# Nanobody design against nuclear receptor 2C2-associated protein

The target is nuclear receptor 2C2-associated protein: MPEAPLICSETASRVSSVLHRDAKQFGKKHMFDGSEETCWSSDQGSSQWVTLEFPQTVQVSRLQLQFQGGFACRLCTLEGCRKGEELVKILDFYPDDVHALQSFPVQGATLDRLRITFARSTDFFGRIVVYHLSVLGEKL

The starting nanobody, numbered sequentially along its chain: QVQLQESGGGLVQAGGSLRLSCVASGRSISGMLMVWFRQAPGKERKFVAAIWLGSTTYAESVKGRFTISRDNAKNTVHLQMNSLKPEDTAVYYCHSREIGDIENYWGKGTQVTVSS

Predicted structure:
Amino acid sequence: MPEAPLICSETASRVSSVLHRDAKQFGKKHMFDGSEETCWSSDQGSSQWVTLEFPQTVQVSRLQLQFQGGFACRLCTLEGCRKGEELVKILDFYPDDVHALQSFPVQGATLDRLRITFARSTDFFGRIVVYHLSVLGEKL
Amino acid sequence: QVQLQESGGGLVQAGGSLRLSCVASGRSISGMLMVWFRQAPGKERKFVAAIWLGSTTYAESVKGRFTISRDNAKNTVHLQMNSLKPEDTAVYYCHSREIGDIENYWGKGTQVTVSS
Repeated sequence: MPEAPLICSETASRVSSVLHRDAKQFGKKHMFDGSEETCWSSDQGSSQWVTLEFPQTVQVSRLQLQFQGGFACRLCTLEGCRKGEELVKILDFYPDDVHALQSFPVQGATLDRLRITFARSTDFFGRIVVYHLSVLGEKL
Repeated sequence: QVQLQESGGGLVQAGGSLRLSCVASGRSISGMLMVWFRQAPGKERKFVAAIWLGSTTYAESVKGRFTISRDNAKNTVHLQMNSLKPEDTAVYYCHSREIGDIENYWGKGTQVTVSS
């Protein structure tokens, strides 16, 4: 089966913070709206994250992320779990500090919920800017 | 569009002090990230200090000696440099960037020379 987008209108999402608490300008929805002009921006801080809860169990095979250069990170940790379980580390991956869309393979992780933690922000105050987040794989 | 102009550099004896200024024009700096970098001859440009809103951060080599501050009414960022050392000799650059704006803004630099 070819990989397909897993995020849909029924996917619940949360983020660690939103710049100025201004969800209209910098909120999480901008990671999923397909716009090159809008983004999620975290507030300052040492740890930023996104969580996703899928409406059904999925097998994740790939992540895609687009940052703004200067507001990216050097270390990402992917965690996942089944419904009712605690998050468990799946892998670390290492983005480049660039604007271009970046793709990261995942070895077939089966999960209902995931969390991506953005560590070592390239911003001097720990902010993270994401234009796009995609999760690719198979609905089970 | 932002234009940045540094001033306040010069020659100073070790142990002395200087105050650099970076005046911005084109728009208000009050919500922008403002950064000082420095570049010694033949070396890469290095981070010195940054300010964003009420938060500041410093390179370890200058912590306790340098202070970054902002005067929003004058659209100006300052770098107070105390207890200067010969290794602080460099061209000092003012830099700014903003979320959602891919443009990076740099001043032309101001020379600081610390004699032993």

Every structure and binding outcome here is a computed prediction, and none has been measured.

## Round 1: glutamate 98 to arginine

Q: The nanobody's Glu98, in CDR3, hydrogen-bonds through its backbone to the target's Gln68. What happens when it becomes arginine?

A: Predicted binding is far weaker, so the starting design remains the reference. The model cannot place the variant on the target with confidence, leaving no contacts to interpret. Reversing the charge may unsettle the loop.

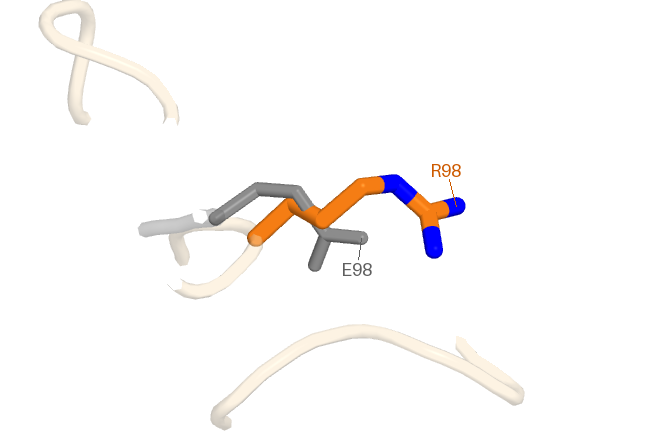
Glutamate 98 to arginine, overlaid on the reference pose, with the old side chain gray, the new one orange and no target residue (blue in close-ups) near enough to draw. Throughout, dashed lines are the polar contacts of just the one model drawn; some don't hold up in repeat predictions, and the text doesn't count them.

## Round 2: aspartate 101 to arginine

Q: Asp101, also in CDR3, makes its own backbone hydrogen bond to the target's Gln68. How does arginine do here?

A: Predicted affinity increases, and this variant becomes the reference. The backbone bond survives, and new contacts appear elsewhere: the nanobody's Trp52 meets target His20, and its Ile99 reaches target Leu19 and Arg127. Arg101 gains no partner itself, so the benefit may come from a subtle shift in how the nanobody sits.

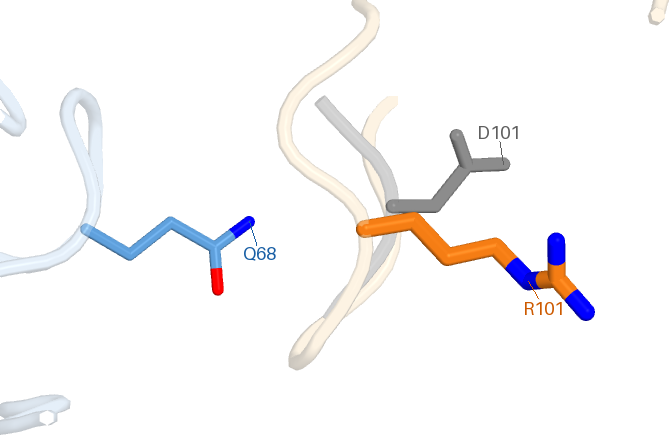
Aspartate 101 to arginine, beside target Gln68.

## Round 3: glutamate 98 to arginine, alongside Arg101

Q: With Arg101 in place, the nanobody's Glu98 still bonds through its backbone to target Gln68. What does arginine at 98 do in this setting?

A: Predicted affinity is lower than the reference's, and Glu98 stays. The backbone bond holds and the nanobody's Leu33 picks up target Phe71, but its Trp52 loses His20 and Gln44, and its Ile99 loses Ser41. Since arginine fares poorly in both settings, glutamate may help hold CDR3 in a useful shape.

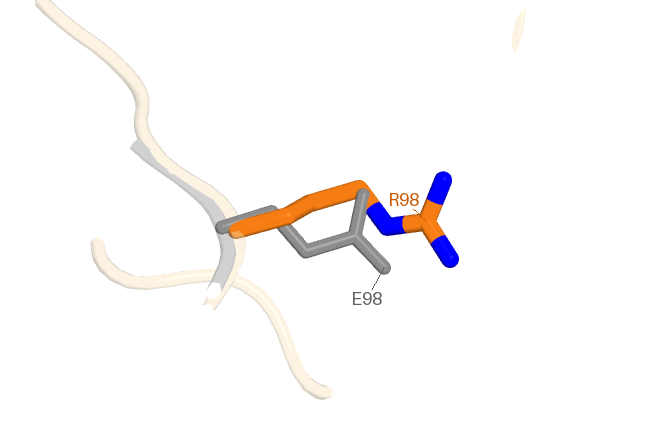
Glutamate 98 to arginine, with no target residue close enough to show.

## Round 4: arginine 97 to phenylalanine

Q: Arg97 in CDR3 rests against the target's Phe71. How does an aromatic ring compare?

A: The change is predicted to diminish binding greatly and is dropped. Phe97 still touches Phe71, and the nanobody's Leu33 now does too, so the contacts don't explain the loss. Arginine's charge or flexibility may supply something a ring cannot.

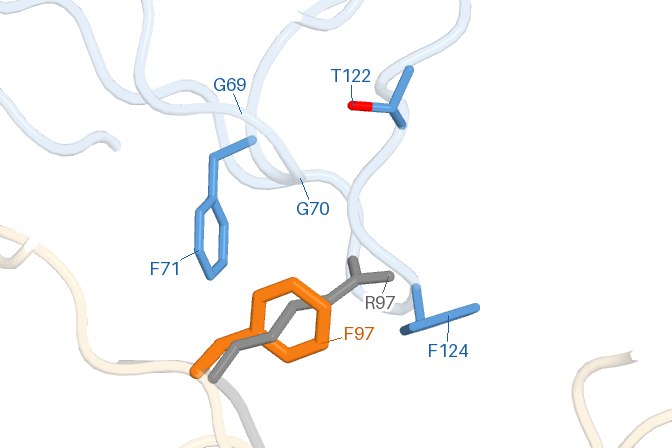
Arginine 97 to phenylalanine, with target Gly69, Gly70, Phe71, Thr122 and Phe124.

## Round 5: serine 55 to leucine

Q: Ser55 in CDR2 hydrogen-bonds to target Gln44 and lies against Phe125. What follows if leucine takes its place?

A: Predicted affinity is about the same, and the reference stands. Leu55 touches both target residues without the hydrogen bond, while the nanobody's Phe37 loses contact with target Phe124. Either the bond is worth little or the added packing makes up for it.

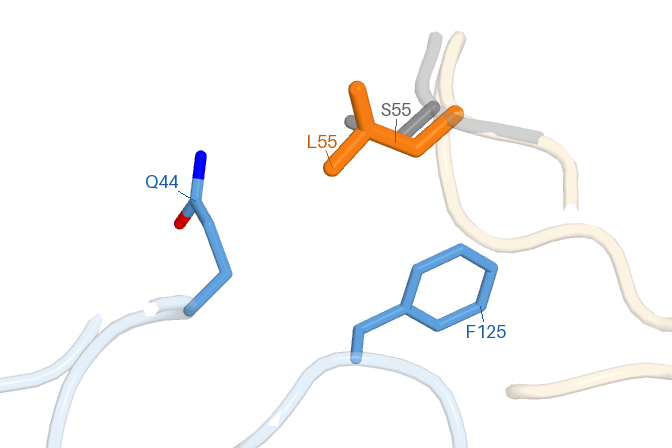
Serine 55 to leucine, near target Gln44 and Phe125.

## Round 6: isoleucine 99 to valine

Q: Ile99 in CDR3 nestles among the target's Leu19, Phe26, Ser41, Phe71, Arg127 and Val129. What is the effect of trimming it to valine?

A: Predicted binding is stronger, making this the new reference. Val99 keeps the hydrophobic partners Leu19, Phe26, Phe71 and Val129, and lets go of Ser41 and Arg127. The pocket may simply fit a smaller branched side chain more comfortably.

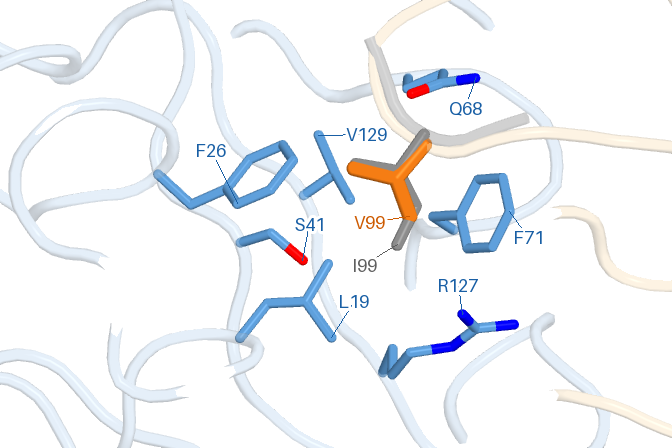
Isoleucine 99 to valine, among target Leu19, Phe26, Ser41, Gln68, Phe71, Arg127 and Val129.

## Round 7: arginine 97 to proline

Q: The nanobody's Arg97 leans on target Phe71. How does the design respond to proline there?

A: By the model, it is much less likely to bind, so Arg97 remains. Pro97 preserves the Phe71 contact, which leaves the drop unexplained. Proline restricts the backbone, but like phenylalanine it also removes a long, charged side chain, and that may be the shared problem.

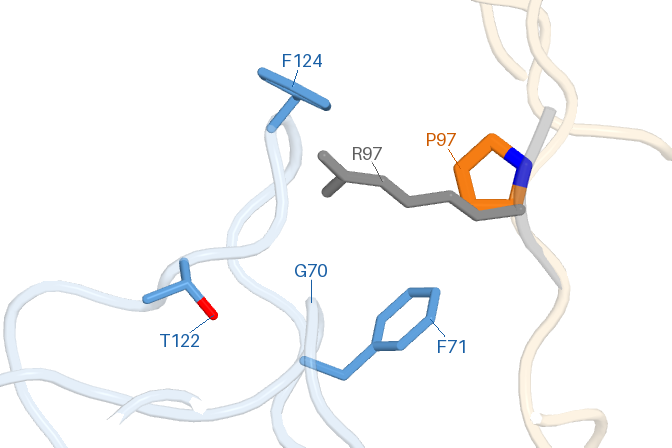
Arginine 97 to proline, with target Gly70, Phe71, Thr122 and Phe124.

## Round 8: isoleucine 102 to methionine

Q: Ile102 in CDR3 sits against the target's His99. What does the longer, more flexible methionine do?

A: Predicted binding hardly moves, and the change is not kept. Met102 holds on to His99 and also reaches target Gln68. Either hydrophobic side chain seems adequate, with the extra contact adding little.

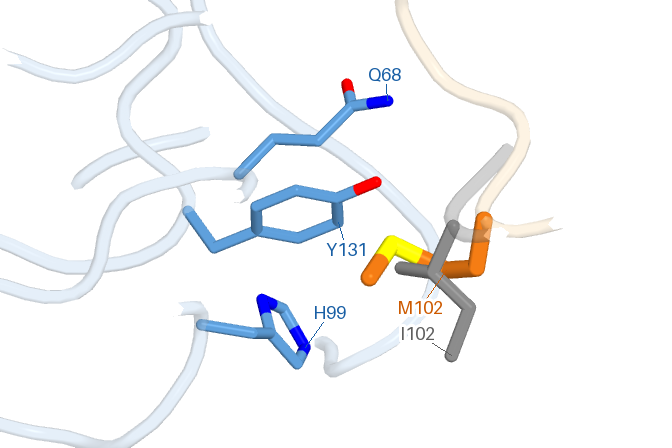
Isoleucine 102 to methionine, near target Gln68, His99 and Tyr131.

## Round 9: threonine 56 to serine

Q: Thr56 in CDR2 only grazes target Phe125. What comes of removing its methyl group to make serine?

A: Predicted affinity is essentially unchanged, as is the reference. Ser56 brushes Phe125 just as lightly, suggesting that the methyl contributes little to the interface.

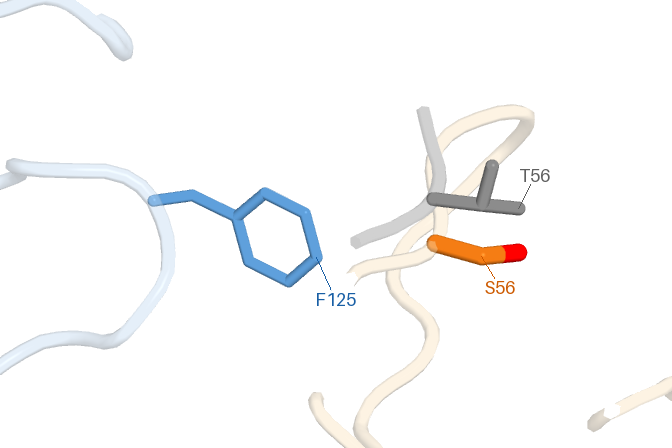
Threonine 56 to serine, beside target Phe125.

## Round 10: threonine 57 to tryptophan

Q: Next along CDR2, Thr57 presses against target Phe125. How does tryptophan fare in its place?

A: Predicted affinity decreases sharply, and Thr57 is retained. The variant has no reliable modelled binding position. A plausible reading is that the large indole ring has too little room beside Phe125.

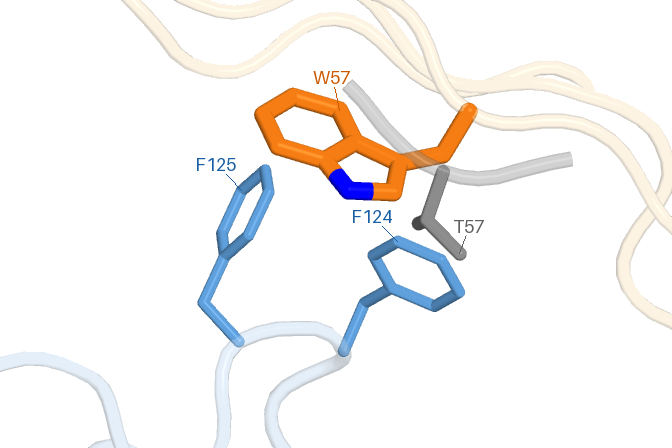
Threonine 57 to tryptophan, with target Phe124 and Phe125.

## Round 11: alanine 50 to asparagine

Q: Ala50 in CDR2 touches the target's Phe124 and Phe125. What happens with asparagine?

A: Predicted binding is much weaker, so the reference keeps alanine. Again the model settles on no trustworthy arrangement of the complex. Asparagine probably crowds the aromatic rings and buries a polar amide where it has few hydrogen-bonding options.

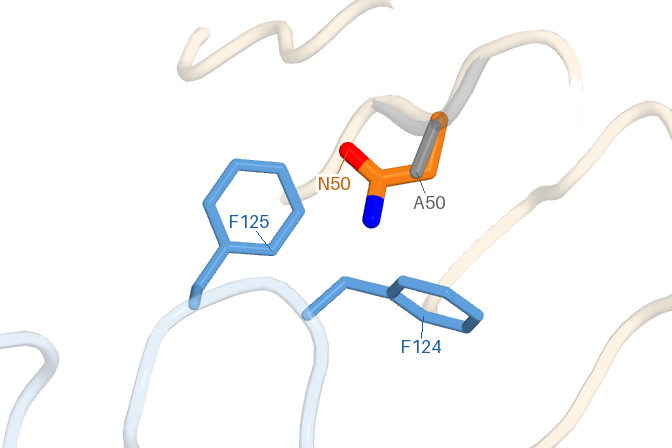
Alanine 50 to asparagine, overlaid on the reference pose, with target Phe124 and Phe125.

## Round 12: arginine 97 to isoleucine

Q: The nanobody's Arg97 contacts target Phe71. How does branched, hydrophobic isoleucine compare?

A: Predicted affinity is far lower, and the change is set aside. Ile97 still meets Phe71, although the nanobody's Phe37 slips off target Phe124. As with phenylalanine and proline, nonpolar contact with Phe71 appears to be only part of the job.

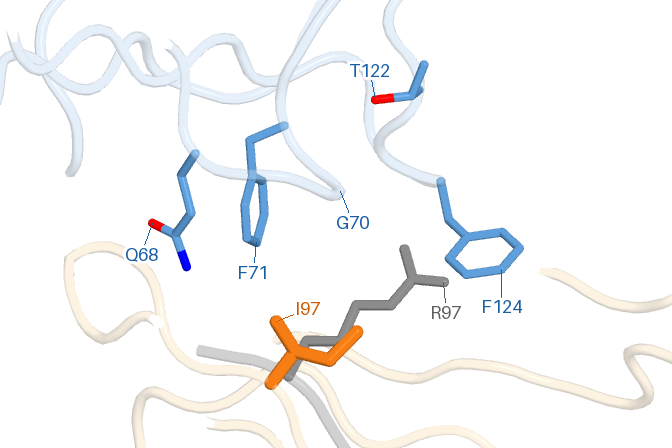
Arginine 97 to isoleucine, with target Gln68, Gly70, Phe71, Thr122 and Phe124.

## Round 13: serine 55 to alanine

Q: The nanobody's Ser55 touches target Phe125 and hydrogen-bonds to Gln44. What does alanine, which lacks the hydroxyl, do?

A: The variant is about as likely to bind, by the model, and the reference holds. Ala55 keeps Phe125 and gives up Gln44. Together with the leucine result, this suggests that the hydrogen bond is dispensable.

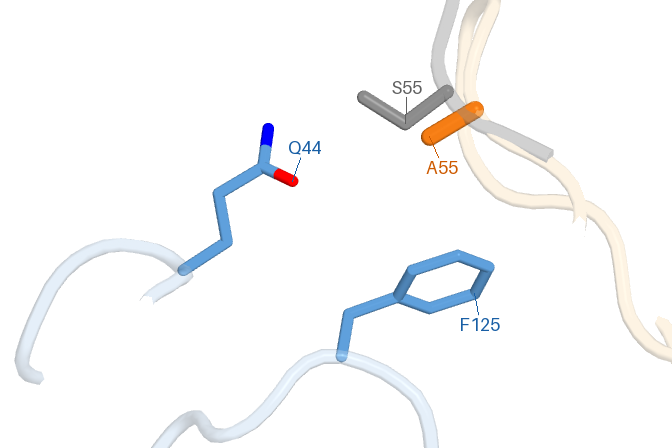
Serine 55 to alanine, near target Gln44 and Phe125.

## Round 14: arginine 97 to tyrosine

Q: Tyrosine offers both a ring and a hydroxyl. What happens when it replaces the nanobody's Arg97 against target Phe71?

A: This is predicted to diminish binding substantially, and Arg97 stays. Tyr97 maintains the Phe71 contact, while the nanobody's Phe37 loses target Phe124. Phenylalanine and proline do poorly without that loss, so the likelier common cause is the absence of arginine's charged, hydrogen-bonding tip.

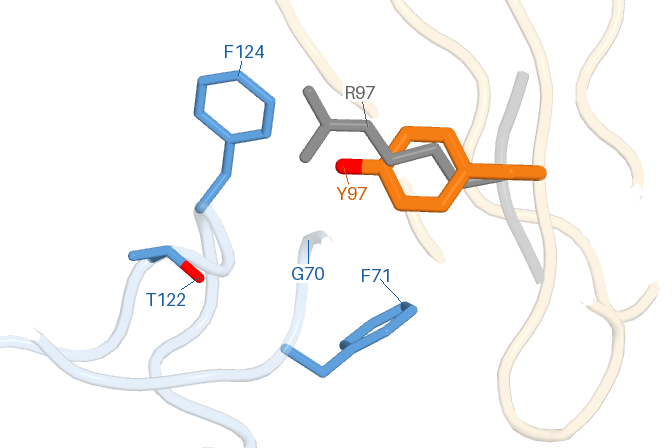
Arginine 97 to tyrosine, with target Gly70, Phe71, Thr122 and Phe124.

## Round 15: tryptophan 52 to leucine

Q: Trp52 in CDR2 spans the target's Leu19, His20, Gln44, Phe125 and Arg127. What is the result of swapping it for leucine?

A: Predicted affinity decreases, so tryptophan is kept. Leu52 reaches only Phe125 and Arg127. The broad indole likely covers a stretch of surface that leucine is too small to bridge.

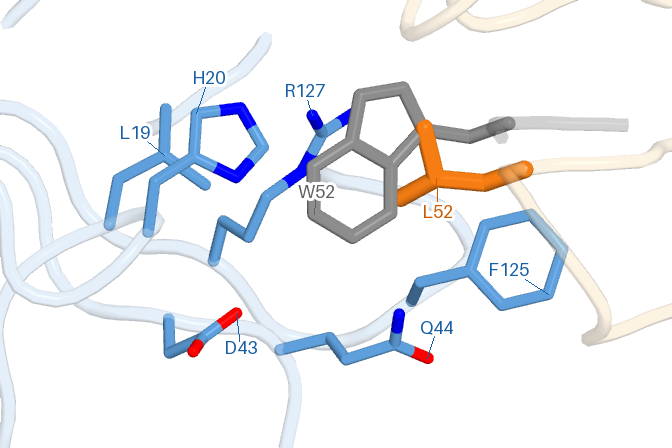
Tryptophan 52 to leucine, among target Leu19, His20, Asp43, Gln44, Phe125 and Arg127.

## Round 16: asparagine 104 to glutamine

Q: Asn104 in CDR3 has no consistent contact with the target. What does lengthening it to glutamine do?

A: The change is predicted to boost binding and joins the reference. Gln104 hydrogen-bonds to the backbone of target Gly69, which the extra methylene probably brings within reach. The nanobody's Arg97 also gains hydrogen bonds to the backbone of target Gly70 and Thr122, a role that may help explain why its replacements fare so poorly.

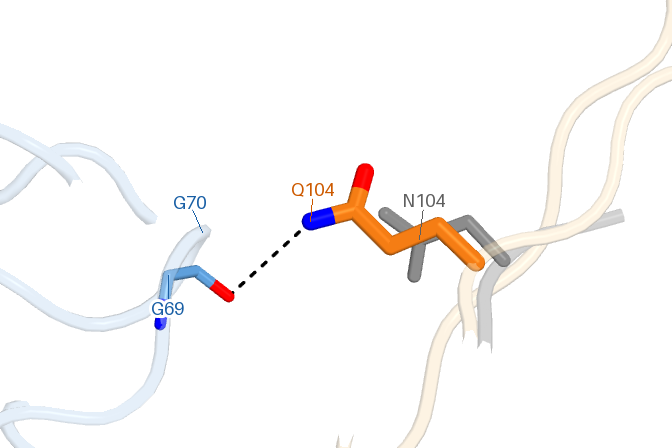
Asparagine 104 to glutamine, beside target Gly69 and Gly70.

## Round 17: threonine 56 to tryptophan

Q: The nanobody's Thr56 makes only glancing contact with target Phe125. What does a bulky tryptophan do there?

A: Predicted binding stays about level, and threonine remains. Trp56 also just skims Phe125. With serine and tryptophan both tolerated, this side chain probably points mostly toward solvent, unlike neighboring Thr57.

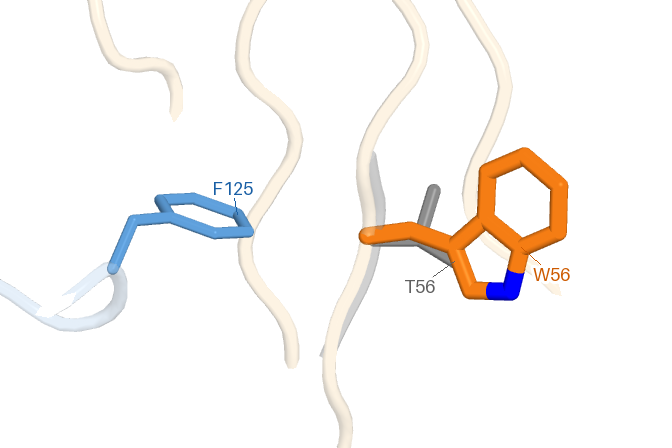
Threonine 56 to tryptophan, beside target Phe125.

## The resulting design

The best design carries aspartate 101 to arginine, isoleucine 99 to valine and asparagine 104 to glutamine. Its predicted affinity is far higher than the starting nanobody's, and its interface is modelled with confidence.

Its sequence is: QVQLQESGGGLVQAGGSLRLSCVASGRSISGMLMVWFRQAPGKERKFVAAIWLGSTTYAESVKGRFTISRDNAKNTVHLQMNSLKPEDTAVYYCHSREVGRIEQYWGKGTQVTVSS

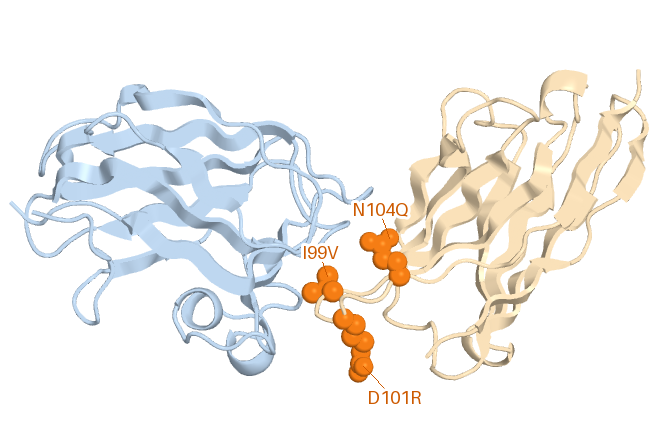
The final complex, with the target pale blue, the nanobody pale orange and the side chains that differ from the start as orange spheres.

## What this target wants from a binder

The predictions favor a snug, largely hydrophobic cradle for the target's Phe124 and Phe125, built from the nanobody's Leu33, Val35, Phe37, Phe47, Ala50 and Thr57. Small side chains look best at 50 and 57, while position 52 prefers tryptophan's broad ring, which reaches target Leu19, Gln44, Phe125 and Arg127.

In CDR3, the model favors compact valine at 99, in the pocket lined by target Leu19, Phe26, Phe71 and Val129. The backbone of nanobody residues 98, 100 and 101 bonds to target Gln68, yet side chains there still matter: glutamate is preferred to arginine at 98, and arginine to aspartate at 101. Long polar side chains suit the target's backbone nearby, with Arg97 bonding to Gly70 and Thr122, and Gln104 to Gly69. Nanobody positions 55, 56 and 102 tolerate the alternatives tried, with no clear predicted gain.

The changes to avoid, by these predictions, are an aromatic or nonpolar replacement for Arg97, arginine at 98, shrinking Trp52 to leucine, and bulkier side chains at 50 or 57.